# Editing a nanobody against a LAGLIDADG homing endonuclease

The target was a LAGLIDADG homing endonuclease domain-containing protein from the Microgenomates group. Its modeled site combined a stretch near the N-terminus with helices and a connecting loop farther along the chain.

Target sequence: MGSSRRVNPTALAYIAGFLDGDGCIKARLDKQPNNKFGWRTRIAVSFTQHTRNRHVLDWIYSQLRNGSIADYPSKNLSEYVITDSKFVERLLKGLKLYVVNKFKQLDLALQLLILKDRFKNKDSFNKGLELALQIRGLNHYHKKHFSSNPVTTDMEGTR

Starting nanobody (VHH): QVQLQESGGGLVQAGGSLRLSCAASGFLVSKALVGWYRQAPGKEREFVAAIRVTGLTNYADSVKGRFTISRDNAKNTVYLQMNSLKPEDTAVYYCAAEIVRNLDVSKYWGQGTQVTVSS

This is the structural model for those sequences.
């Protein structure tokens, strides 16, 4: 049995609800001139809160024990980001059972992550790029229509 | 031991209906994501419909409005009601279940049931 902390279904359901509201499934397109295709497509999961509510992010971290939390004091914002591709894949597979608003972004992200050869095969790279662009398009829509915190919206995954 | 047993496939005329059943053992369908997938000859297996732990449902665009997924927790069974069937729906239909434990998701497949829609 592995040494990983157990995440019970109730905690996972709460995290899925938080993802639907104040979280984001980010598709990153990192320019990598030395890579075979010049780009690297990545998936990250993030959660944001006003810094005075950072304890919510700390609690999510205590359940998942992966990723990092950063404070941005000039914007009164804290952000918890998870970037490890294997962990993100496992997390999204679990959250898939519970999410409501972001199921499409989650599904697209999983399709991208299972393209293990996207770094070597041109057709898989192109499919992964298309998936990443679709996720980014959906995040723009959700950011515009569903954010409850305008400051959080300005900070989400755009840079 | 997790098992999924599909039934209800067969031959039907275009425009007709079938109901597929997926009887589960070794886990509770109420605590899993259970879905239907299909595979036509020479094609990749594709998603059809799923019901999540919450009871919320998702459908492929090609079946929306025609297919309905449901579950009966007392019988531990998931159903796919397929209406207005088209020849393009001809495929082997598979039940699949995803069960999460400690962020590890195990996926289980049934043996499949053939659906043939004749024009």
């Amino acid at each position: 049995m592995g040494s990983s902390r157990r995440v019970n279904p109730t905690a996972l359901a709460y995290i899925a609800g938080f993802l639907d509201g104040d979280g984001c499934i980010k598709a990153r397109l990192d320019k990598q001139p030395n890579n075979k295709f010049g780009w690297r497509t990545r998936i990250a999961v993030s959660f944001t809160q006003h810094t005075r509510n950072r304890h919510v992010l700390d609690w999510i971290y205590s359940q998942l024990r992966n990723g990092s939390i950063a404070d941005y004091p000039s914007k009164n914002l804290s952000e918890y980001v998870i970037t490890d591709s294997k962990f993100v894949e496992r997390l999204l597979k679990g959250l898939k059972l519970y999410v409501v608003n972001k199921f499409k972004q989650l599904d697209l992200a999983l399709q991208l992550l299972i393209l293990k050869d996207r770094f070597k095969n041109k057709d898989s790279f192109n499919k992964g790029l298309e998936l990443a662009l679709q996720i980014r398009g959906l995040n723009h829509y959700h950011k515009k229509h569903f954010s409850s915190n305008p400051v959080t919206t300005d900070m989400e995954g755009t840079r | 031991q997790v098992q999924l047993q599909e039934s209800g496939g067969g031959l039907v005329q275009a425009g007709g209906s079938l109901r597929l059943s997926c009887a589960a053992s070794g886990f509770l369908v109420s605590k899993a994501l259970v879905g239907w997938y299909r595979q036509a000859p020479g094609k990749e297996r594709e998603f059809v419909a799923a019901i999540r732990v919450t009871g919320l449902t998702n459908y492929a665009d090609s079946v929306k409005g025609r297919f309905t997924i449901s579950r009966d927790n007392a019988k531990n069974t998931v159903y796919l009601q397929m209406n207005s069937l088209k020849p393009e729906d001809t495929a082997v239909y598979y039940c699949a279940a995803e069960i999460v434990r400690n962020l590890d998701v195990s996926k289980y497949w049934g043996q499949g049931t053939q659906v043939t829609v004749s024009s």

All structures and binding outcomes here were predicted from computed complexes, and none was measured. Numbering is sequential along each chain and follows no antibody scheme. Each variant was made by editing the best design so far.

## 1. E to L at position 98

Predicted affinity fell below that of the starting design after E to L at position 98, in CDR3. Neither version settled into a reliable pose, so contacts could not explain the drop. The start was retained.

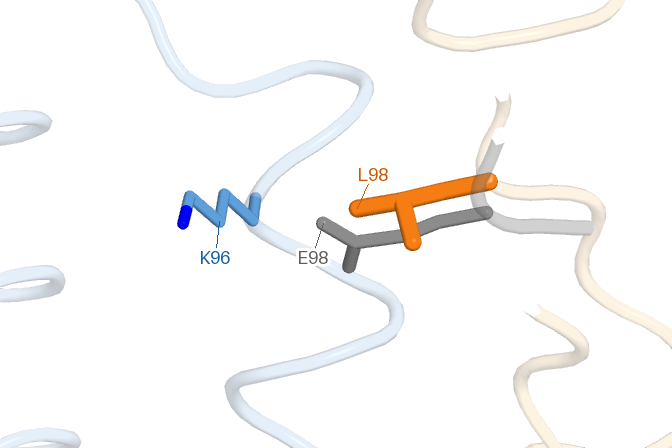
E to L at position 98, with the old side chain in gray, the new one in orange and target K96 in blue. The close-ups each come from a single predicted structure, whose polar contacts are dashed; the text counts only contacts that most of the models share.

## 2. E to N at position 98

Against the start, E to N at position 98 was predicted to make a poorer binder and was dropped. The pose was again uncertain. Both a hydrophobic and a neutral polar replacement had now lost, suggesting that the negative charge mattered.

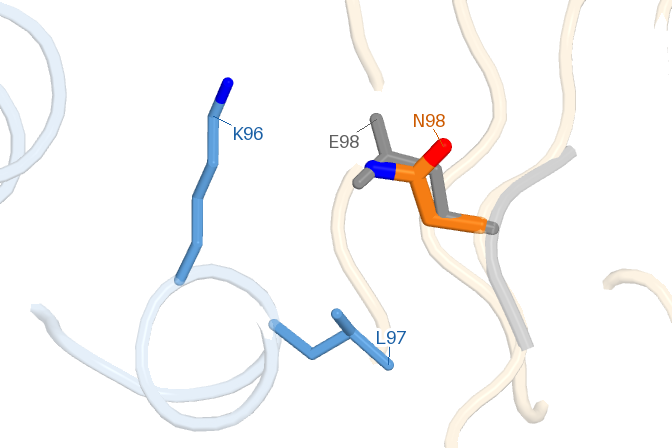
E to N at position 98, shown with target K96 and L97.

## 3. L to Y at position 33

The variant with L to Y at position 33, in CDR1, showed essentially unchanged predicted binding. Unlike the start, it could be placed with confidence, its tyrosine lying against target K96, L97 and F103. That brought no clear advantage, so leucine stayed.

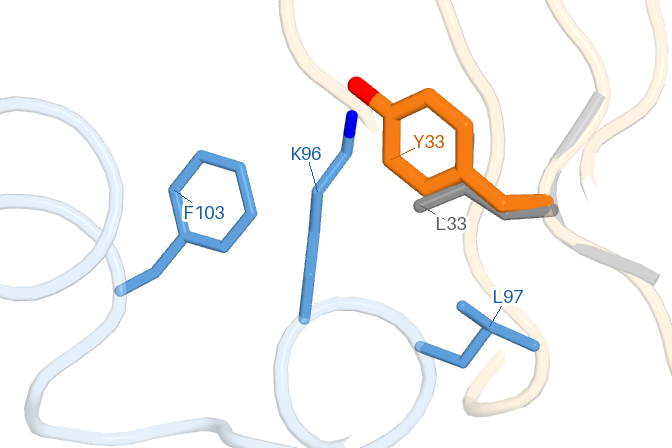
L to Y at position 33, shown with target K96, L97 and F103.

## 4. L to F at position 56

With L to F at position 56, in CDR2, the nanobody was expected to bind more tightly than the start. The leucine's contacts were unknown, but phenylalanine rested on target V100 and F103. Its broad ring plausibly suited that nonpolar, partly aromatic patch. This became the best design so far.

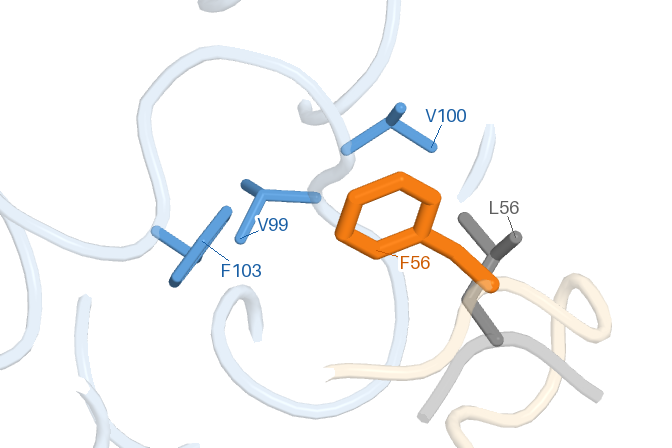
L to F at position 56, shown with target V99, V100 and F103.

## 5. V to A at position 100

V to A at position 100, in the binder's CDR3, was predicted to be strongly affinity-enhancing. Valine had pressed against target L12 and L97, whereas alanine only grazed L97. Binder R52 also lost contact with target F103, and binder N102 lost a backbone hydrogen bond to target R90.

These losses did not explain the gain. Possibly the branched valine had crowded the interface, and alanine let the loop settle. The edit was carried forward with F56.

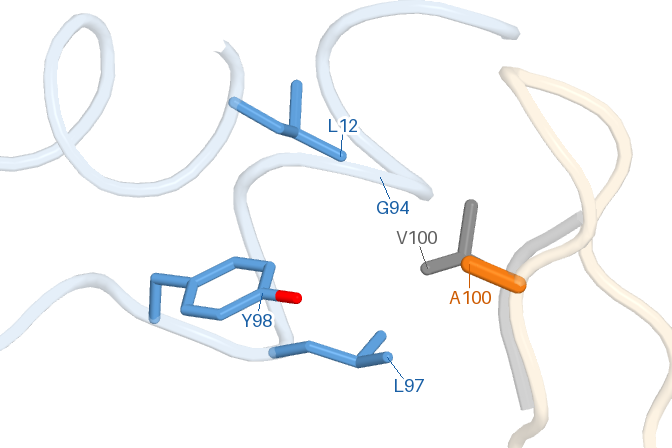
V to A at binder position 100, shown with target L12, G94, L97 and Y98.

## 6. L to I at position 33 and V to P at position 53

Computed affinity decreased relative to the best design so far after L to I at position 33 and V to P at position 53. Isoleucine preserved leucine's contacts with target K96 and L97. In CDR2, valine had touched target L97 and Y98 and made a backbone-to-backbone hydrogen bond with L97. Proline, which has no backbone NH, kept only the L97 packing.

Binder R52 traded packing on target L97 for contacts with V99 and F103, while binder F56 left F103. The missing hydrogen bond was a plausible cost, though neither edit was tested alone. Both were dropped.

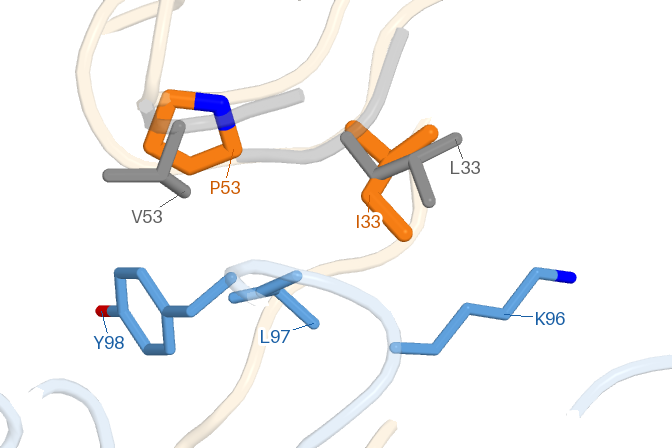
V to P at position 53 and L to I at position 33, shown with target K96, L97 and Y98.

## 7. A to Y at position 100

A to Y at position 100 lowered predicted affinity relative to the best design so far. Where alanine had skimmed target L97, tyrosine reached V7, P9 and L12 and hydrogen-bonded to the V7 backbone.

However, binder N102 lost its own bond to that backbone, binder L103 left target L12 and R90, and binder K107 approached the similarly charged target K96. The large ring seemed to make contacts at its neighbors' expense, and alanine stayed.

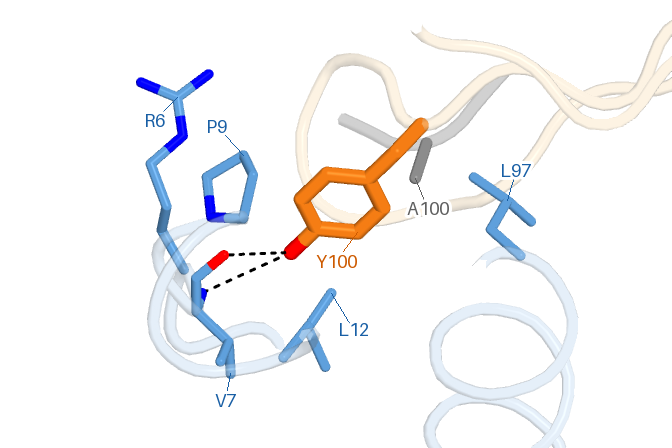
A to Y at position 100, shown with target R6, V7, P9, L12 and L97.

## 8. L to N at position 33 and V to L at position 53

Together, L to N at position 33 and V to L at position 53 were predicted to make a far poorer binder. The old residues had covered target K96, L97 and Y98, but the variant had no dependable pose. A polar amide or a longer side chain might have disturbed that packing, and the two effects could not be separated. Neither edit was kept.

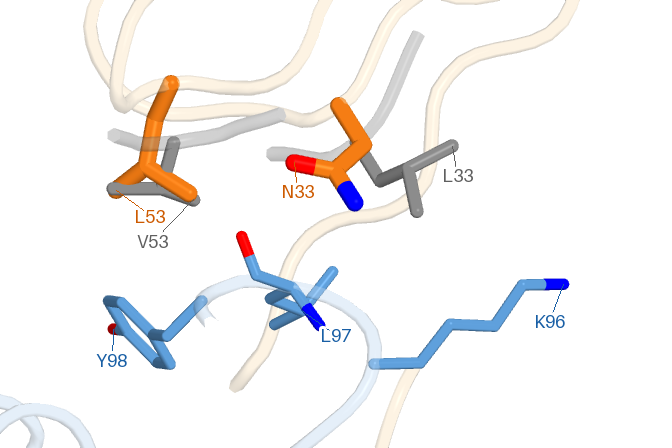
V to L at position 53 and L to N at position 33, shown with target K96, L97 and Y98.

## 9. F to I at position 56 and N to L at position 58

The variant with F to I at position 56 and N to L at position 58 showed greatly reduced predicted binding and was discarded. Phenylalanine's packing against target V100 and F103 gave way to no consistent contact, while CDR2 position 58 touched F103 either way.

Binder R52 gained contact with target F103 but lost its hydrogen bond to the K96 backbone, and binder L103 left target L12. Given variant 4, removing the ring probably contributed.

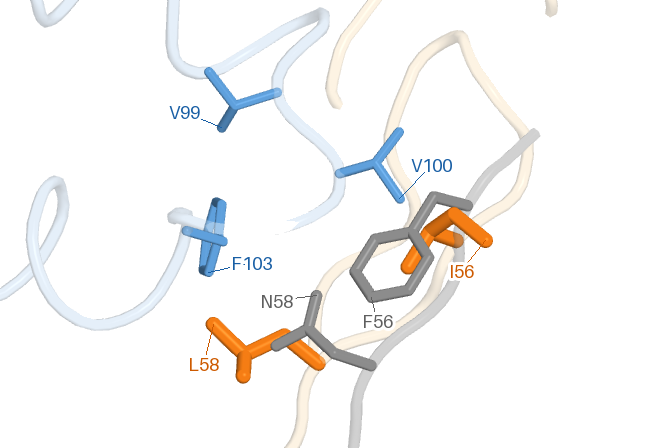
F to I at position 56 and N to L at position 58, shown with target V99, V100 and F103.

## 10. A to F at position 100 and N to D at position 102

A to F at position 100 with N to D at position 102 was modeled as strongly affinity-reducing. Phenylalanine reached target P9, L12 and G94. In CDR3, aspartate kept asparagine's contact with target R6 but lacked the amide donor for its bond to the V7 backbone.

Binder V105 gained contact with target L97, but binder L103 left target L12, and the salt bridge from binder D104 to target R90 broke. Bulk at position 100 may again have displaced the loop. The pair was dropped.

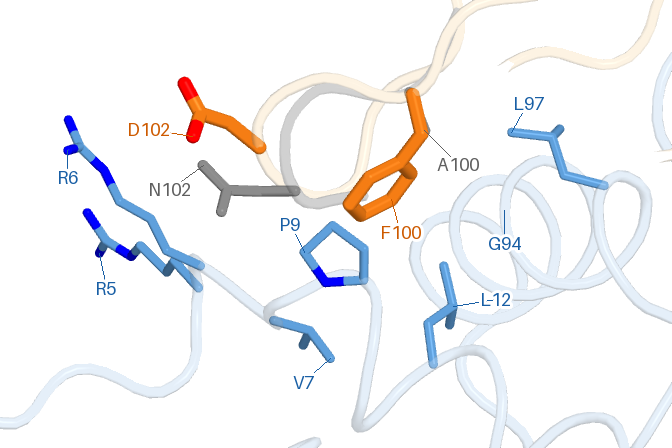
N to D at position 102 and A to F at position 100, shown with target R5, R6, V7, P9, L12, G94 and L97.

## 11. N to S at position 102 and L to T at position 103

The binder bearing N to S at position 102 and L to T at position 103 was predicted to engage less tightly than the best design so far. Serine lost the hydrogen bond to target V7 and only brushed R6. The CDR3 leucine had nestled among target V7, L12, F87, R90 and L91, whereas threonine scarcely reached R90.

Binder R52 also left target L97, and binder D104 lost its salt bridge. The shorter side chains apparently underfilled this region, and neither was kept.

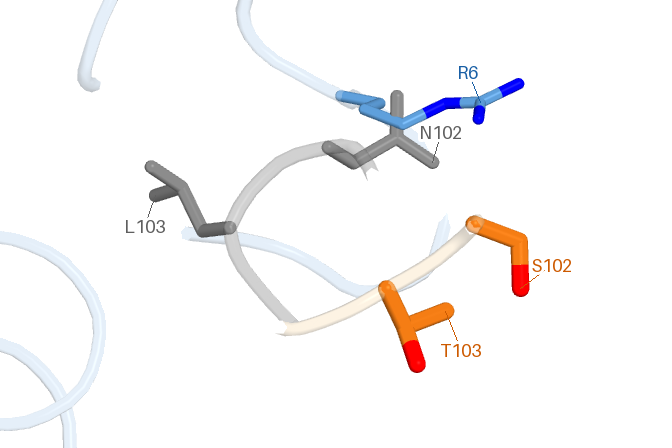
L to T at position 103 and N to S at position 102, shown with target R6 and the old binder overlaid on the new pose.

## 12. L to M at position 33 and V to L at position 105

Predicted affinity fell sharply after L to M at position 33 and V to L at position 105, and both edits were dropped. Methionine kept target K96 and L97 and added F103, while the CDR3 leucine kept target K93 and added L97.

Binder R52 gained contacts with target V99 and F103, but binder F56 lost F103. The longer side chains may have disturbed the ring's fit, although the contacts did not clearly explain so large a loss.

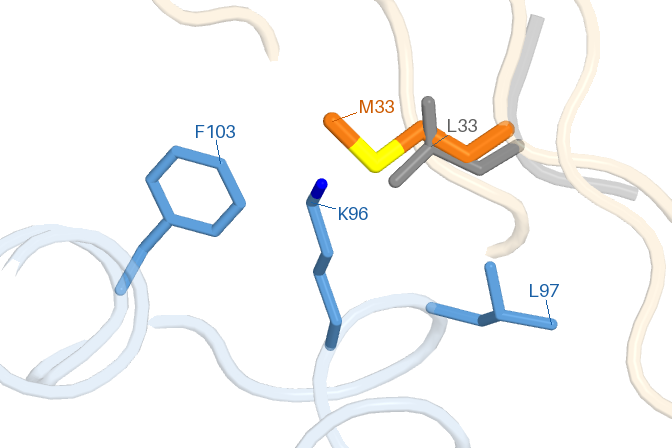
L to M at position 33, shown with target K96, L97 and F103.

## 13. L to Q at position 103

L to Q at position 103 decreased computed affinity relative to the best design so far. Glutamine left leucine's largely hydrophobic pocket for target S4 and R6. Binder R52 lost its packing on target L97, binder N102 its bond to target V7, and binder D104 its salt bridge. This single edit suggested that the pocket preferred a nonpolar occupant, and leucine stayed.

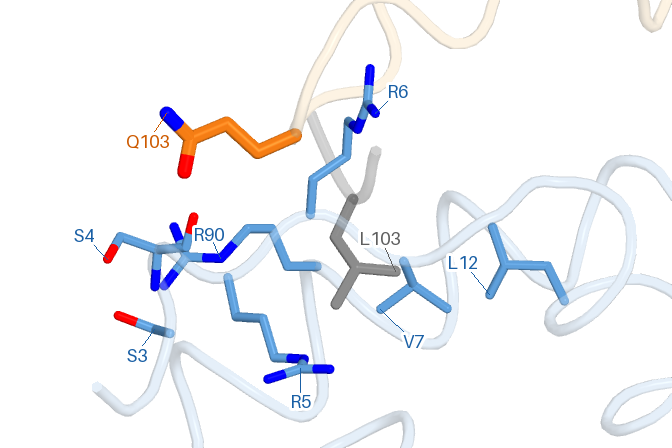
L to Q at position 103, shown with target S3, S4, R5, R6, V7, L12 and R90.

## 14. V to A at position 53 and E to K at position 98

V to A at position 53 with E to K at position 98 was predicted to leave a much poorer binder and was discarded. No trustworthy pose emerged. Valine had packed against target L97 and Y98, and glutamate had formed a salt bridge with target K96. Reversing that charge probably hurt, consistent with variants 1 and 2, but trimming the valine could also have contributed.

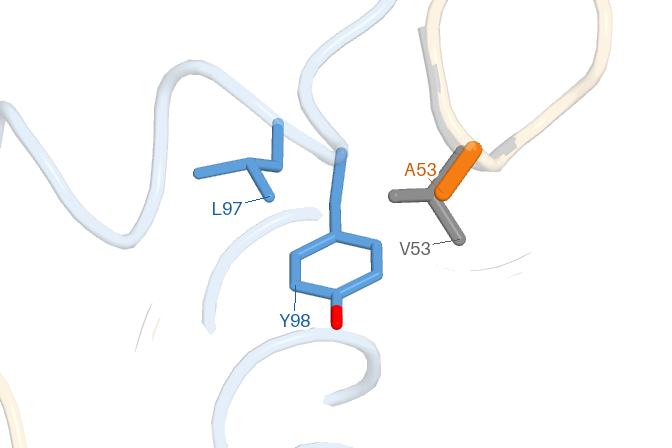
V to A at position 53, shown with target L97 and Y98.

## 15. A to D at position 100 and N to Y at position 102

The variant with A to D at position 100 and N to Y at position 102 showed improved predicted binding over the best design so far. Like alanine, aspartate made only light contact, here with target L12 and L97. Tyrosine gave up asparagine's hydrogen bond but lay along target R6, V7, N8 and P9.

Binder L103 gained a backbone hydrogen bond to target R90, while binder D104 lost its salt bridge. The ring's wider coverage could explain the gain, but neither edit was isolated. Both were kept.

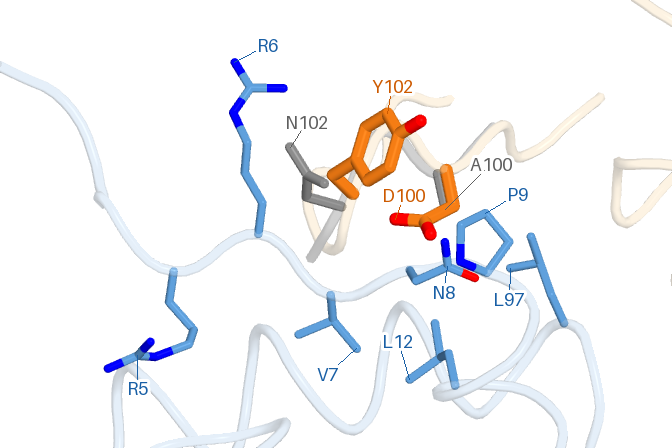
N to Y at position 102 and A to D at position 100, shown with target R5, R6, V7, N8, P9, L12 and L97.

## What the predictions favored

Variant 15 was the overall best, carrying F56, D100 and Y102. It had a confidently modeled interface and was predicted to bind far better than the start.

Final sequence: QVQLQESGGGLVQAGGSLRLSCAASGFLVSKALVGWYRQAPGKEREFVAAIRVTGFTNYADSVKGRFTISRDNAKNTVYLQMNSLKPEDTAVYYCAAEIDRYLDVSKYWGQGTQVTVSS

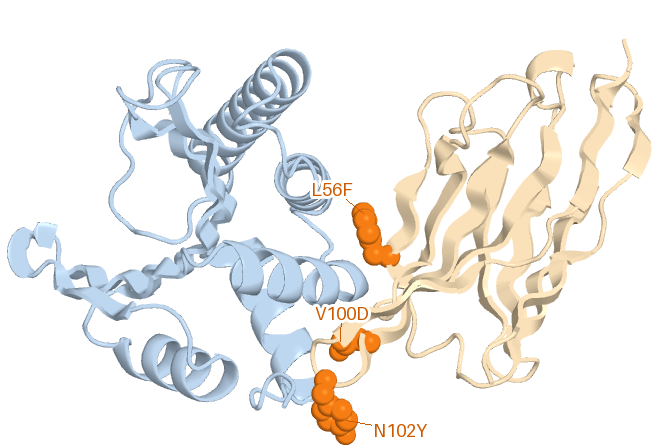
The final complex, with the target in pale blue, the binder in pale orange and side chains that differ from the start as orange spheres.

The predictions favored an aromatic ring at binder position 56 against target V100 and F103, leucine at 103 in the hydrophobic pocket, and glutamate at 98 opposite target K96. Binder L33 and V53 covered target K96 to Y98, supported by hydrogen bonds from binder R52 and V53 to the target backbone. Tyrosine was tolerated at 33 in the starting design. Binder position 100 did best with a short side chain, either alanine or aspartate paired with tyrosine at 102.

They disfavored valine or large rings at binder position 100, polar residues at 103, and loss of the negative charge at 98. Every paired edit that replaced binder V53 or F56 also lost. Extra contact at one position tended not to pay when it pulled binder F56 or L103 out of place.